Side-chain replacements in a minibinder for a Caulobacteraceae nitroreductase family protein

The target is a nitroreductase family protein from Caulobacteraceae: MPDHGKLAPWRFIILEGAGKARFVQQLEALAAGRADAAKLTAKLGKLKAPPLAVAVVSRTVTGEIPAWEQLMSAGAVCTTLTYAALAMGYGANWITDWYAYDEEAKTVLGLGDYEQVAGYVFLGTATEAPQERQRPDVKALTTRF

The starting minibinder is: SIRFAPSPWESDEALLRAVEALLAFASEAASLESGLMRADSDGDEERRRYYARRLVRLFRRFLRRFRRRRQ

Folding the sequences together gives this model.
């Protein structure tokens, strides 16, 4: 049988405990050096709050599979992980925020060439029900061919 | 957004074990979905059935755990 695991264009970085604290510290230092330092620093609150974060890293491999399909499959991993965690009763939230895109933040994570963060999935015990928010209007987003 | 309990300690040990299981599930599901897409695109019916069967089995196992936890 083919080993489908060898065609996995993703990997995970687990951020918890002292390691997560060090990552946050390095991101705070990066944010402090930017023109919008206050805004970037404030956005780190979401990373600081959960006990555990998983960086889902897209790893594009050279081959017949298009790079955009590989990136989309890493996005599918993010969604599946989030829903599986919610189904098991954990709090879970998937975001990308500035530290998913920033080149210096990628260096802090030790990302190589052709790697990028598909998302940060925050995990833990939720203290309140998720807030209701406005849902997209599916009718407005849907057409028939 | 989700609010999390502030803790004077790190994540508990049970959460870390659950994370490993969640990552394995998400990784396997995405790999099987990618394999299914590729097999379908290649017109390889034997591989397509293999991946489809594995994906159904994976999700059935997961759903059984979800239902047991709700009971």
């Amino acid at each position: 049988m083919p080993d489908h695991g060898k065609l996995a264009p993703w990997r995970f970085i687990i951020l918890e405990g002292a390691g997560k604290a060090r990552f946050v510290q390095q991101l705070e230092a990066l944010a402090a050096g930017r023109a919008d330092a206050a805004k970037l620093t404030a956005k780190l609150g979401k990373l600081k709050a959960p006990p555990l974060a998983v960086a889902v890293v897209s790893r594009t491999v050279t081959g017949e599979i298009p790079a955009w399909e590989q990136l989309m499959s890493a996005g599918a991993v993010c969604t599946t992980l989030t829903y599986a965690a919610l189904a098991m009763g954990y709090g879970a939230n998937w975001i990308t925020d500035w530290y998913a895109y920033d080149e210096e933040a990628k260096t802090v994570l030790g990302l190589g060439d052709y790697e990028q963060v598909a998302g940060y999935v925050f995990l833990g015990t939720a203290t309140e029900a998720p807030q209701e928010r406005q849902r997209p209007d599916v009718k407005a987003l849907t057409t028939r061919f | 957004s989700i609010r999390f309990a502030p803790s004077p300690w790190e994540s508990d040990e049970a959460l870390l074990r659950a994370v490993e299981a969640l990552l394995a599930f998400a990784s396997e599901a995405a790999s099987l979905e990618s394999g299914l897409m590729r097999a379908d695109s290649d017109g390889d019916e034997e591989r397509r059935r293999y991946y489809a069967r594995r994906l159904v089995r994976l999700f059935r196992r997961f759903l059984r755990r979800f239902r047991r936890r709700r009971q």

Every structure and effect described here comes from comparing computed models, with nothing measured experimentally.

The first mutant is R3N/A30V. The binder's Arg3 hydrogen-bonds to target Thr127 and forms a salt bridge with Glu128, while its Ala30 rests against target Trp10 and Val77. The modelled interaction gets stronger, and this becomes the working design. The binder shifts and Asn3 has no lasting contact, but Val30 additionally reaches target Ser73 and Ala76. Valine probably fills space that alanine leaves empty, though the two effects can't be separated.

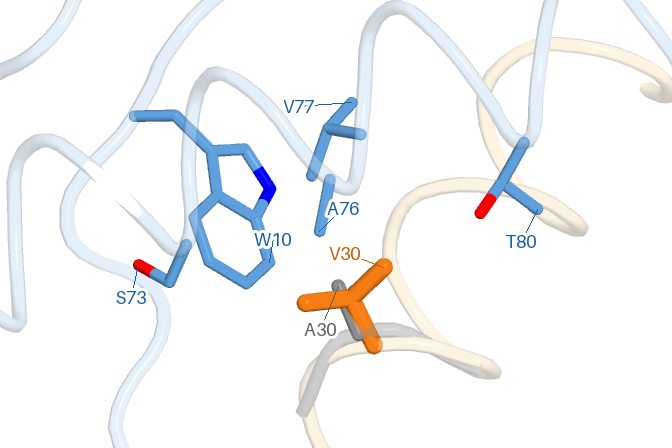
A30V, with the old side chain in gray, the new one in orange, and target Trp10, Ser73, Ala76, Val77 and Thr80 in blue. Each close-up shows one of several predicted models, with close polar atoms joined by dashes; a bond that most other predictions lack is treated as absent in the text.

In L16I/L22V, the binder gives up Leu16, which touches target Leu52, and Leu22, which lies on Ala84, Ala85 and Tyr90. The modelled interaction gets much weaker, with no reliable binding pose. Valine may be too short to reach the target's alanines, and both new residues are beta-branched, which suits a helix less well than leucine.

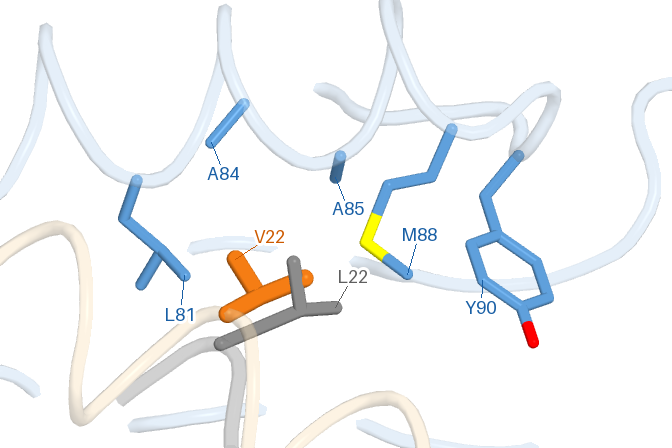
L22V beside target Leu81, Ala84, Ala85, Met88 and Tyr90.

A26T/R70L replaces binder Ala26, seated against target Thr80 and Leu81, and Arg70, which only grazes Ala87. Here the modelled interaction weakens. Thr26 adds target Val77 to its neighbours and Leu70 has no stable partner, while the binder moves and its Pro8 and Trp9 lose their contacts. A branched side chain at 26 may be enough to nudge the helix out of place.

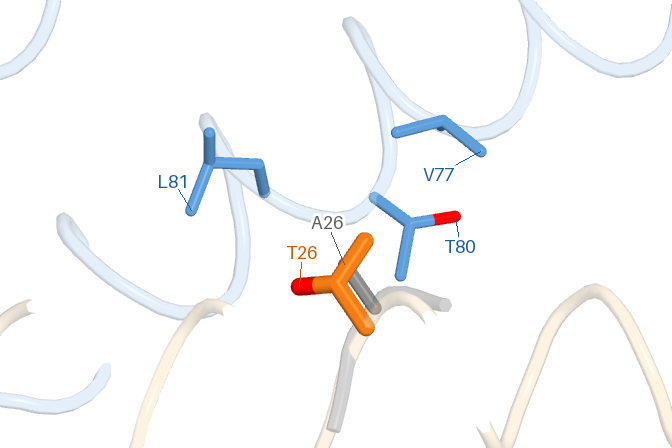
A26T with target Val77, Thr80 and Leu81.

Next is L23F/F25Y/L32E. Binder Leu23 nestles among target Phe12, Ile14, Val54 and Leu81, Phe25 covers Thr80 and Ala84, and Leu32 brushes Lys6. The result is a far weaker modelled interaction, and the binder cannot be placed with confidence. Phenylalanine may overfill the hydrophobic pocket around 23, although the other replacements could contribute.

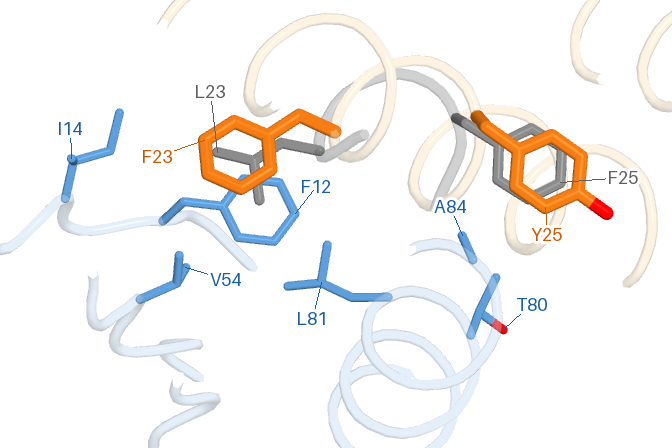
L23F and F25Y with target Phe12, Ile14, Val54, Thr80, Leu81 and Ala84.

A29R/L32Q changes binder residues that make only glancing contact, Ala29 with target Thr80 and Leu32 with Lys6. The modelled interaction weakens sharply, leaving no trustworthy pose. Such light contacts don't explain the loss, though arginine might not fit beside the target.

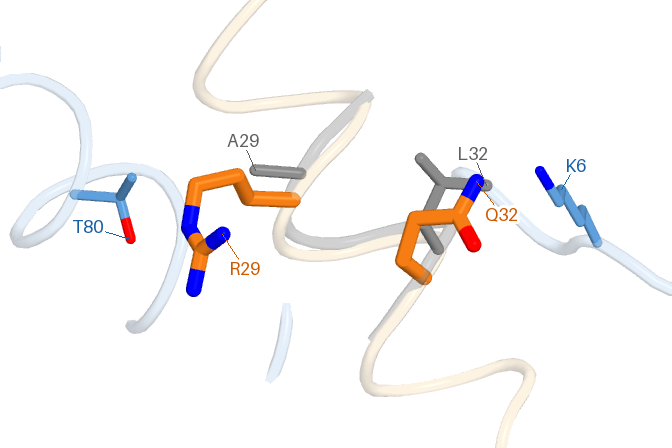
A29R and L32Q near target Lys6 and Thr80.

With V30M/Y50I, the binder loses Val30 from its site among target Trp10, Ser73, Ala76 and Val77, along with Tyr50, which leans on target Pro2. This makes the modelled interaction much weaker and the pose uncertain. Methionine may fit less neatly than compact valine, but isoleucine could also disturb the binder's second helix.

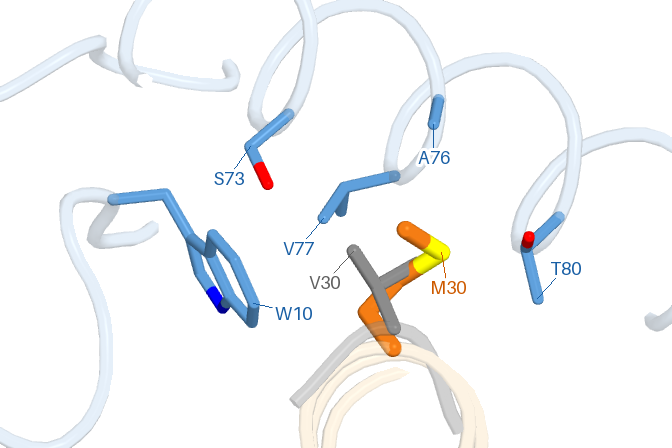
V30M among target Trp10, Ser73, Ala76, Val77 and Thr80.

L23R/R38E swaps out binder Leu23, in the pocket lined by target Phe12, Ile14, Val54 and Leu81, and Arg38, which touches Ile65. The modelled interaction is far weaker, and no dependable pose emerges. The likeliest cause is the cost of burying arginine's charge among nonpolar side chains.

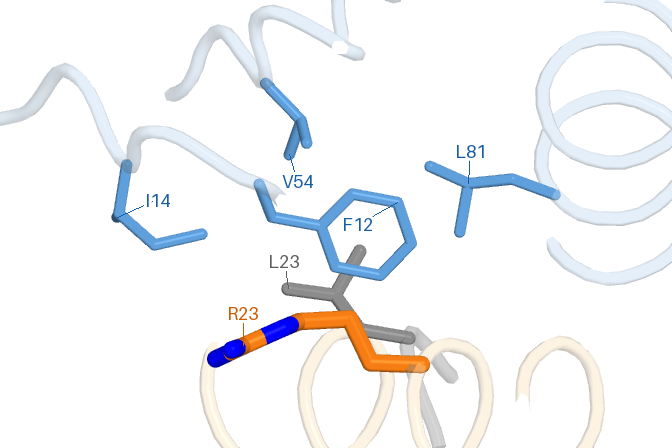
L23R with target Phe12, Ile14, Val54 and Leu81.

F25Y/V30L revisits binder Phe25, over target Thr80 and Ala84, and Val30, next to Trp10, Ser73, Ala76 and Val77. Again the modelled interaction gets much weaker, without a credible pose. Leucine could crowd the space valine occupies, or tyrosine's hydroxyl could lack a partner. Neither is tested alone.

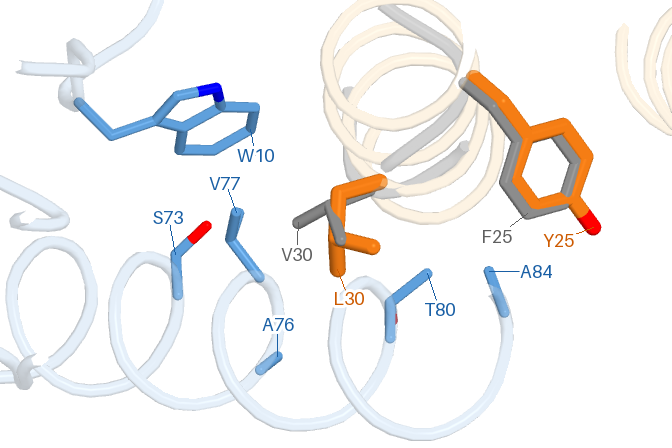
V30L and F25Y with target Trp10, Ser73, Ala76, Val77, Thr80 and Ala84.

In E10S/A26K, binder Glu10 makes a backbone hydrogen bond with target Thr125 and touches Thr127, while Ala26 faces Thr80 and Leu81. A large weakening of the modelled interaction follows, and the pose becomes unreliable. Serine can still offer a backbone bond, so suspicion falls on the long, charged lysine in a space that holds a methyl group.

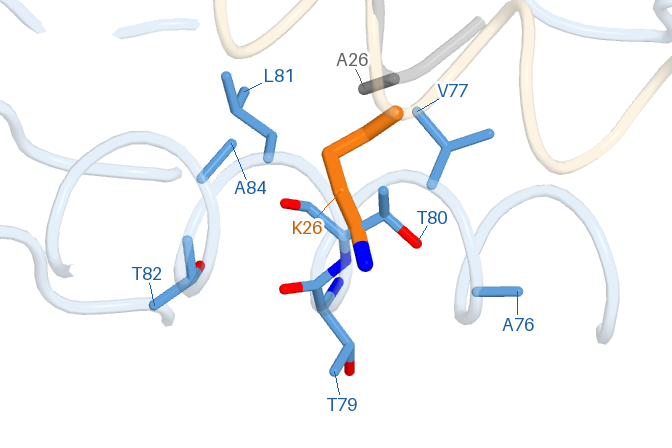
A26K, overlaid on the earlier design's pose, with target Val77, Thr80, Leu81 and Ala84 among the residues drawn.

A26N/A29T alters two binder alanines, Ala26 against target Thr80 and Leu81 and Ala29 just within reach of Thr80. The modelled interaction comes out much weaker, with no convincing placement. Every larger residue tried at 26 accompanies a loss, suggesting little spare room, and both replacements also favor a helix less than alanine does.

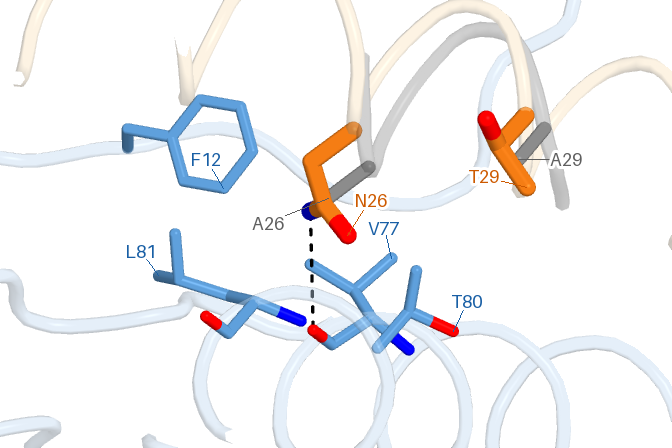
A26N and A29T near target Phe12, Val77, Thr80 and Leu81.

The mutant F25L/A29G/Y51E replaces binder Phe25, on target Thr80 and Ala84, Ala29, at the edge of Thr80, and Tyr51, which lies against Pro2 and hydrogen-bonds to its backbone. The modelled interaction gets far weaker, and the binder's position is left in doubt. Losing two aromatic contacts could do this, as could a flexible glycine in mid-helix.

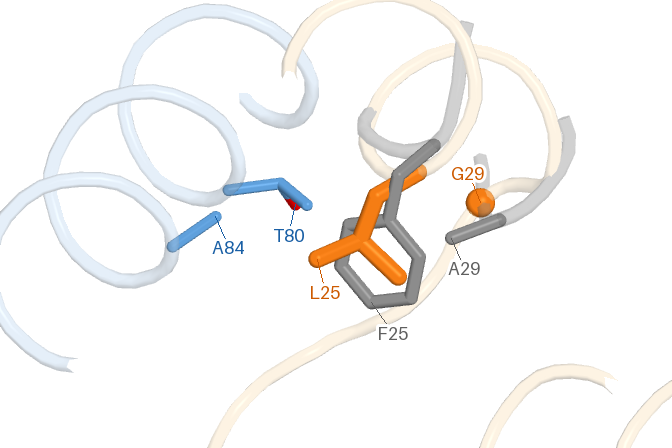
F25L and A29G beside target Thr80 and Ala84.

Then comes F4W/L16R/M37R. In the working design, binder Phe4 and Met37 have no consistent target contact, and Leu16 touches target Leu52. The modelled interaction strengthens, so all three replacements are carried forward. The pose shifts, and Trp4 settles among target Ala49, Pro50, Pro51, Gly91, Phe122, Leu123 and Gly124, much where Phe4 sits in the starting design. Binder Ile2 gains target Asn93 and Ala126, and Asn3 makes a backbone hydrogen bond with Thr127. Neither arginine has a stable partner here, so the larger ring anchoring the binder's N-terminal loop is the likeliest explanation.

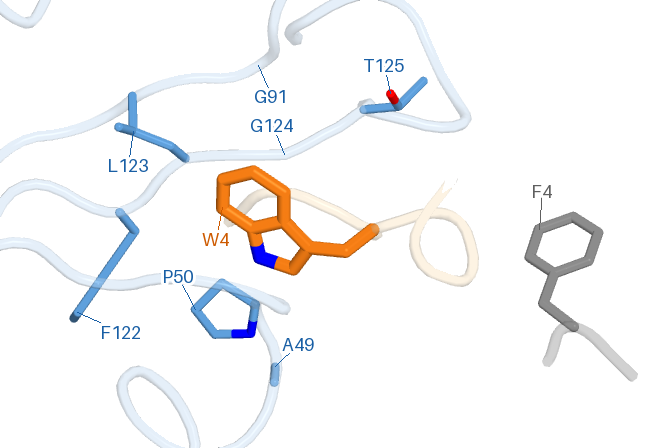
F4W, with the old binder overlaid on the new pose, among target Ala49, Pro50, Gly91, Phe122, Leu123, Gly124 and Thr125.

A18V/Y50H/R65M changes binder Ala18, against target Tyr90, Tyr50, now against Met1, and Arg65, which skims Met88. The modelled interaction stays about the same, and the working design stands. Val18 keeps Tyr90, His50 loses contact, and Met65 lies against Met88. Small gains and losses may cancel.

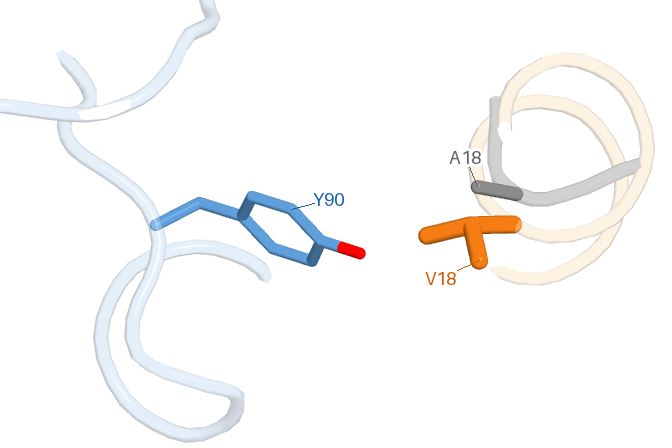
A18V next to target Tyr90.

For S31Y/R70F, binder Ser31 starts out touching target Trp10, and Arg70 has no lasting contact. There is little change in the modelled interaction, so neither replacement is kept. Tyr31 adds target Leu7 and Phe70 reaches Met88 and Gly89, but binder Arg69 loses its hydrogen bond to Tyr90. That loss may offset the extra packing.

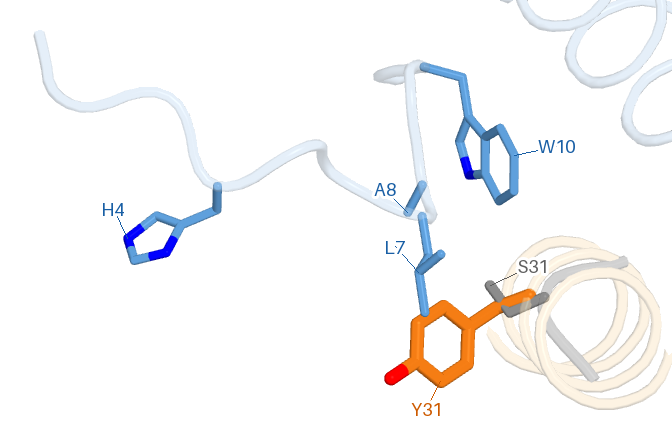
S31Y with target His4, Leu7, Ala8 and Trp10.

A21F/F66K replaces binder Ala21, which has no regular target contact, and Phe66, which rests on target Ala87 and Met88. The modelled interaction gets stronger, making this the working design. Phe21 still has no stable contact and Lys66 keeps only Ala87, while binder Ile2 picks up target Ala92 and Leu15 picks up Tyr90. The replaced residues' contacts don't account for the gain; repacking between the binder's helices is one possibility.

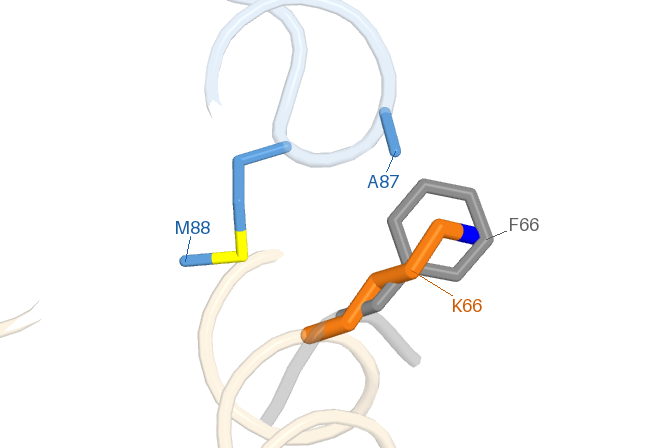
F66K beside target Ala87 and Met88.

In I2P/S34N/Q71N, binder Ile2 touches target Ala92, Asn93 and Ala126, whereas Ser34 and Gln71 have no steady partners. The modelled interaction is essentially unchanged, and the mutant is set aside. Pro2 retains only Asn93, binder Arg38 and Tyr51 lose contacts, and Asn34 hydrogen-bonds to the backbone of target Leu7. That new bond may make up for the losses.

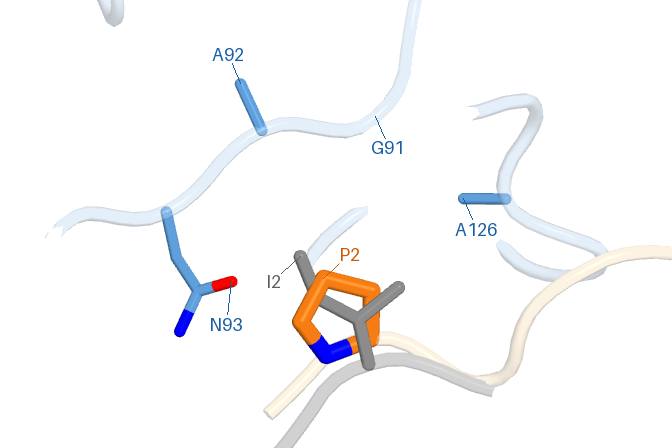
I2P with target Gly91, Ala92, Asn93 and Ala126.

D42A/Q71N involves binder Asp42 and Gln71, neither in regular contact with the target. The modelled interaction holds about level, and the working design is retained. The new residues also stay clear of the target, which probably explains the indifference.

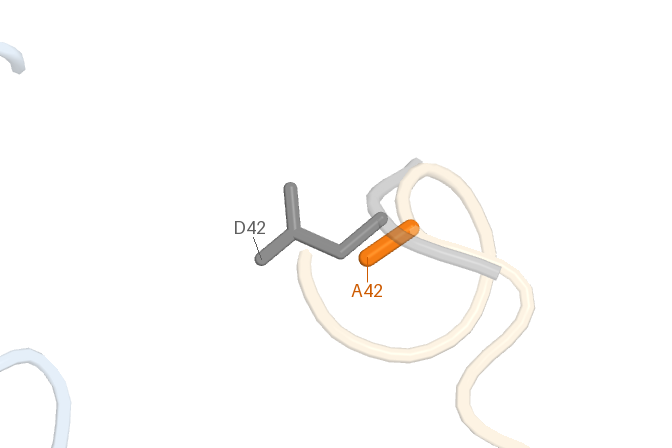
D42A, with no target residue near enough to draw.

W4H/V30M replaces binder Trp4, in the site around target Pro50, Gly91 and Phe122, and Val30, among Trp10, Ser73, Ala76 and Val77. The modelled interaction gets weaker. His4 makes no lasting contact, and binder Ile2 and Asn3 lose part of their hold, suggesting that the smaller, more polar ring cannot anchor the loop. Met30 keeps its neighbours except Ser73, so methionine can be accommodated in this background, though it may share the blame.

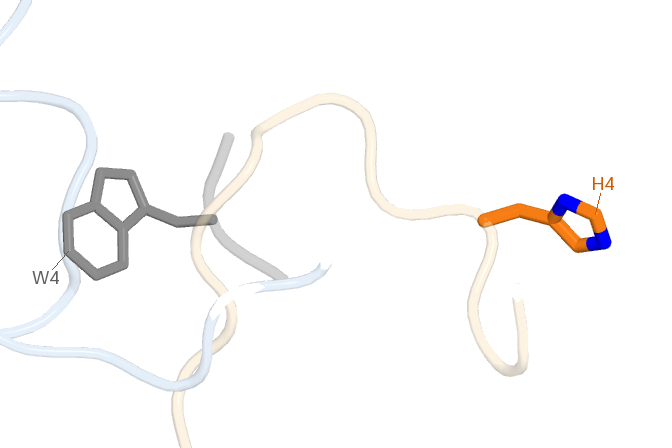
W4H, with the old binder overlaid on the new pose and no target residue near enough to draw.

The best design overall carries R3N/F4W/L16R/A21F/A30V/M37R/F66K, and its modelled interaction is much stronger than the starting design's, with a confidently predicted interface: SINWAPSPWESDEALRRAVEFLLAFASEAVSLESGLRRADSDGDEERRRYYARRLVRLFRRFLRRKRRRRQ

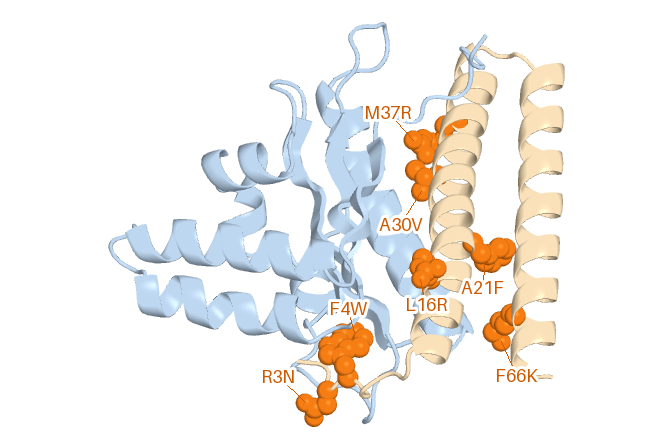
The whole final complex, with the target in pale blue, the binder in pale orange, and side chains that differ from the start as orange spheres.

For this target, the predictions favor a closely fitted, mostly hydrophobic face on the binder's first helix. That means Leu22 over target Ala84 and Ala85, Leu23 in the pocket of Phe12, Ile14, Val54 and Leu81, Phe25 over Thr80 and Ala84, little Ala26 against Thr80 and Leu81, and compact Val30 by Trp10 and Val77. They also favor a large aromatic, Trp4, near target Pro50 and Phe122, with the neighbouring binder backbone hydrogen-bonded to target Thr125 and Thr127.

Around this core, the final model has binder Arg16 and Glu28 in salt bridges with target Glu16 and Lys6, and Phe62 and Arg69 against target Met88. Binder positions 18, 31, 34, 42, 65, 70 and 71 appear more forgiving. The predictions argue against charge or extra bulk at 23 and 26, shortening 22, a small polar ring at 4, longer side chains at 30, and the replacements tried at 25 and 29. Since every mutant combines replacements, each of these preferences is an inference.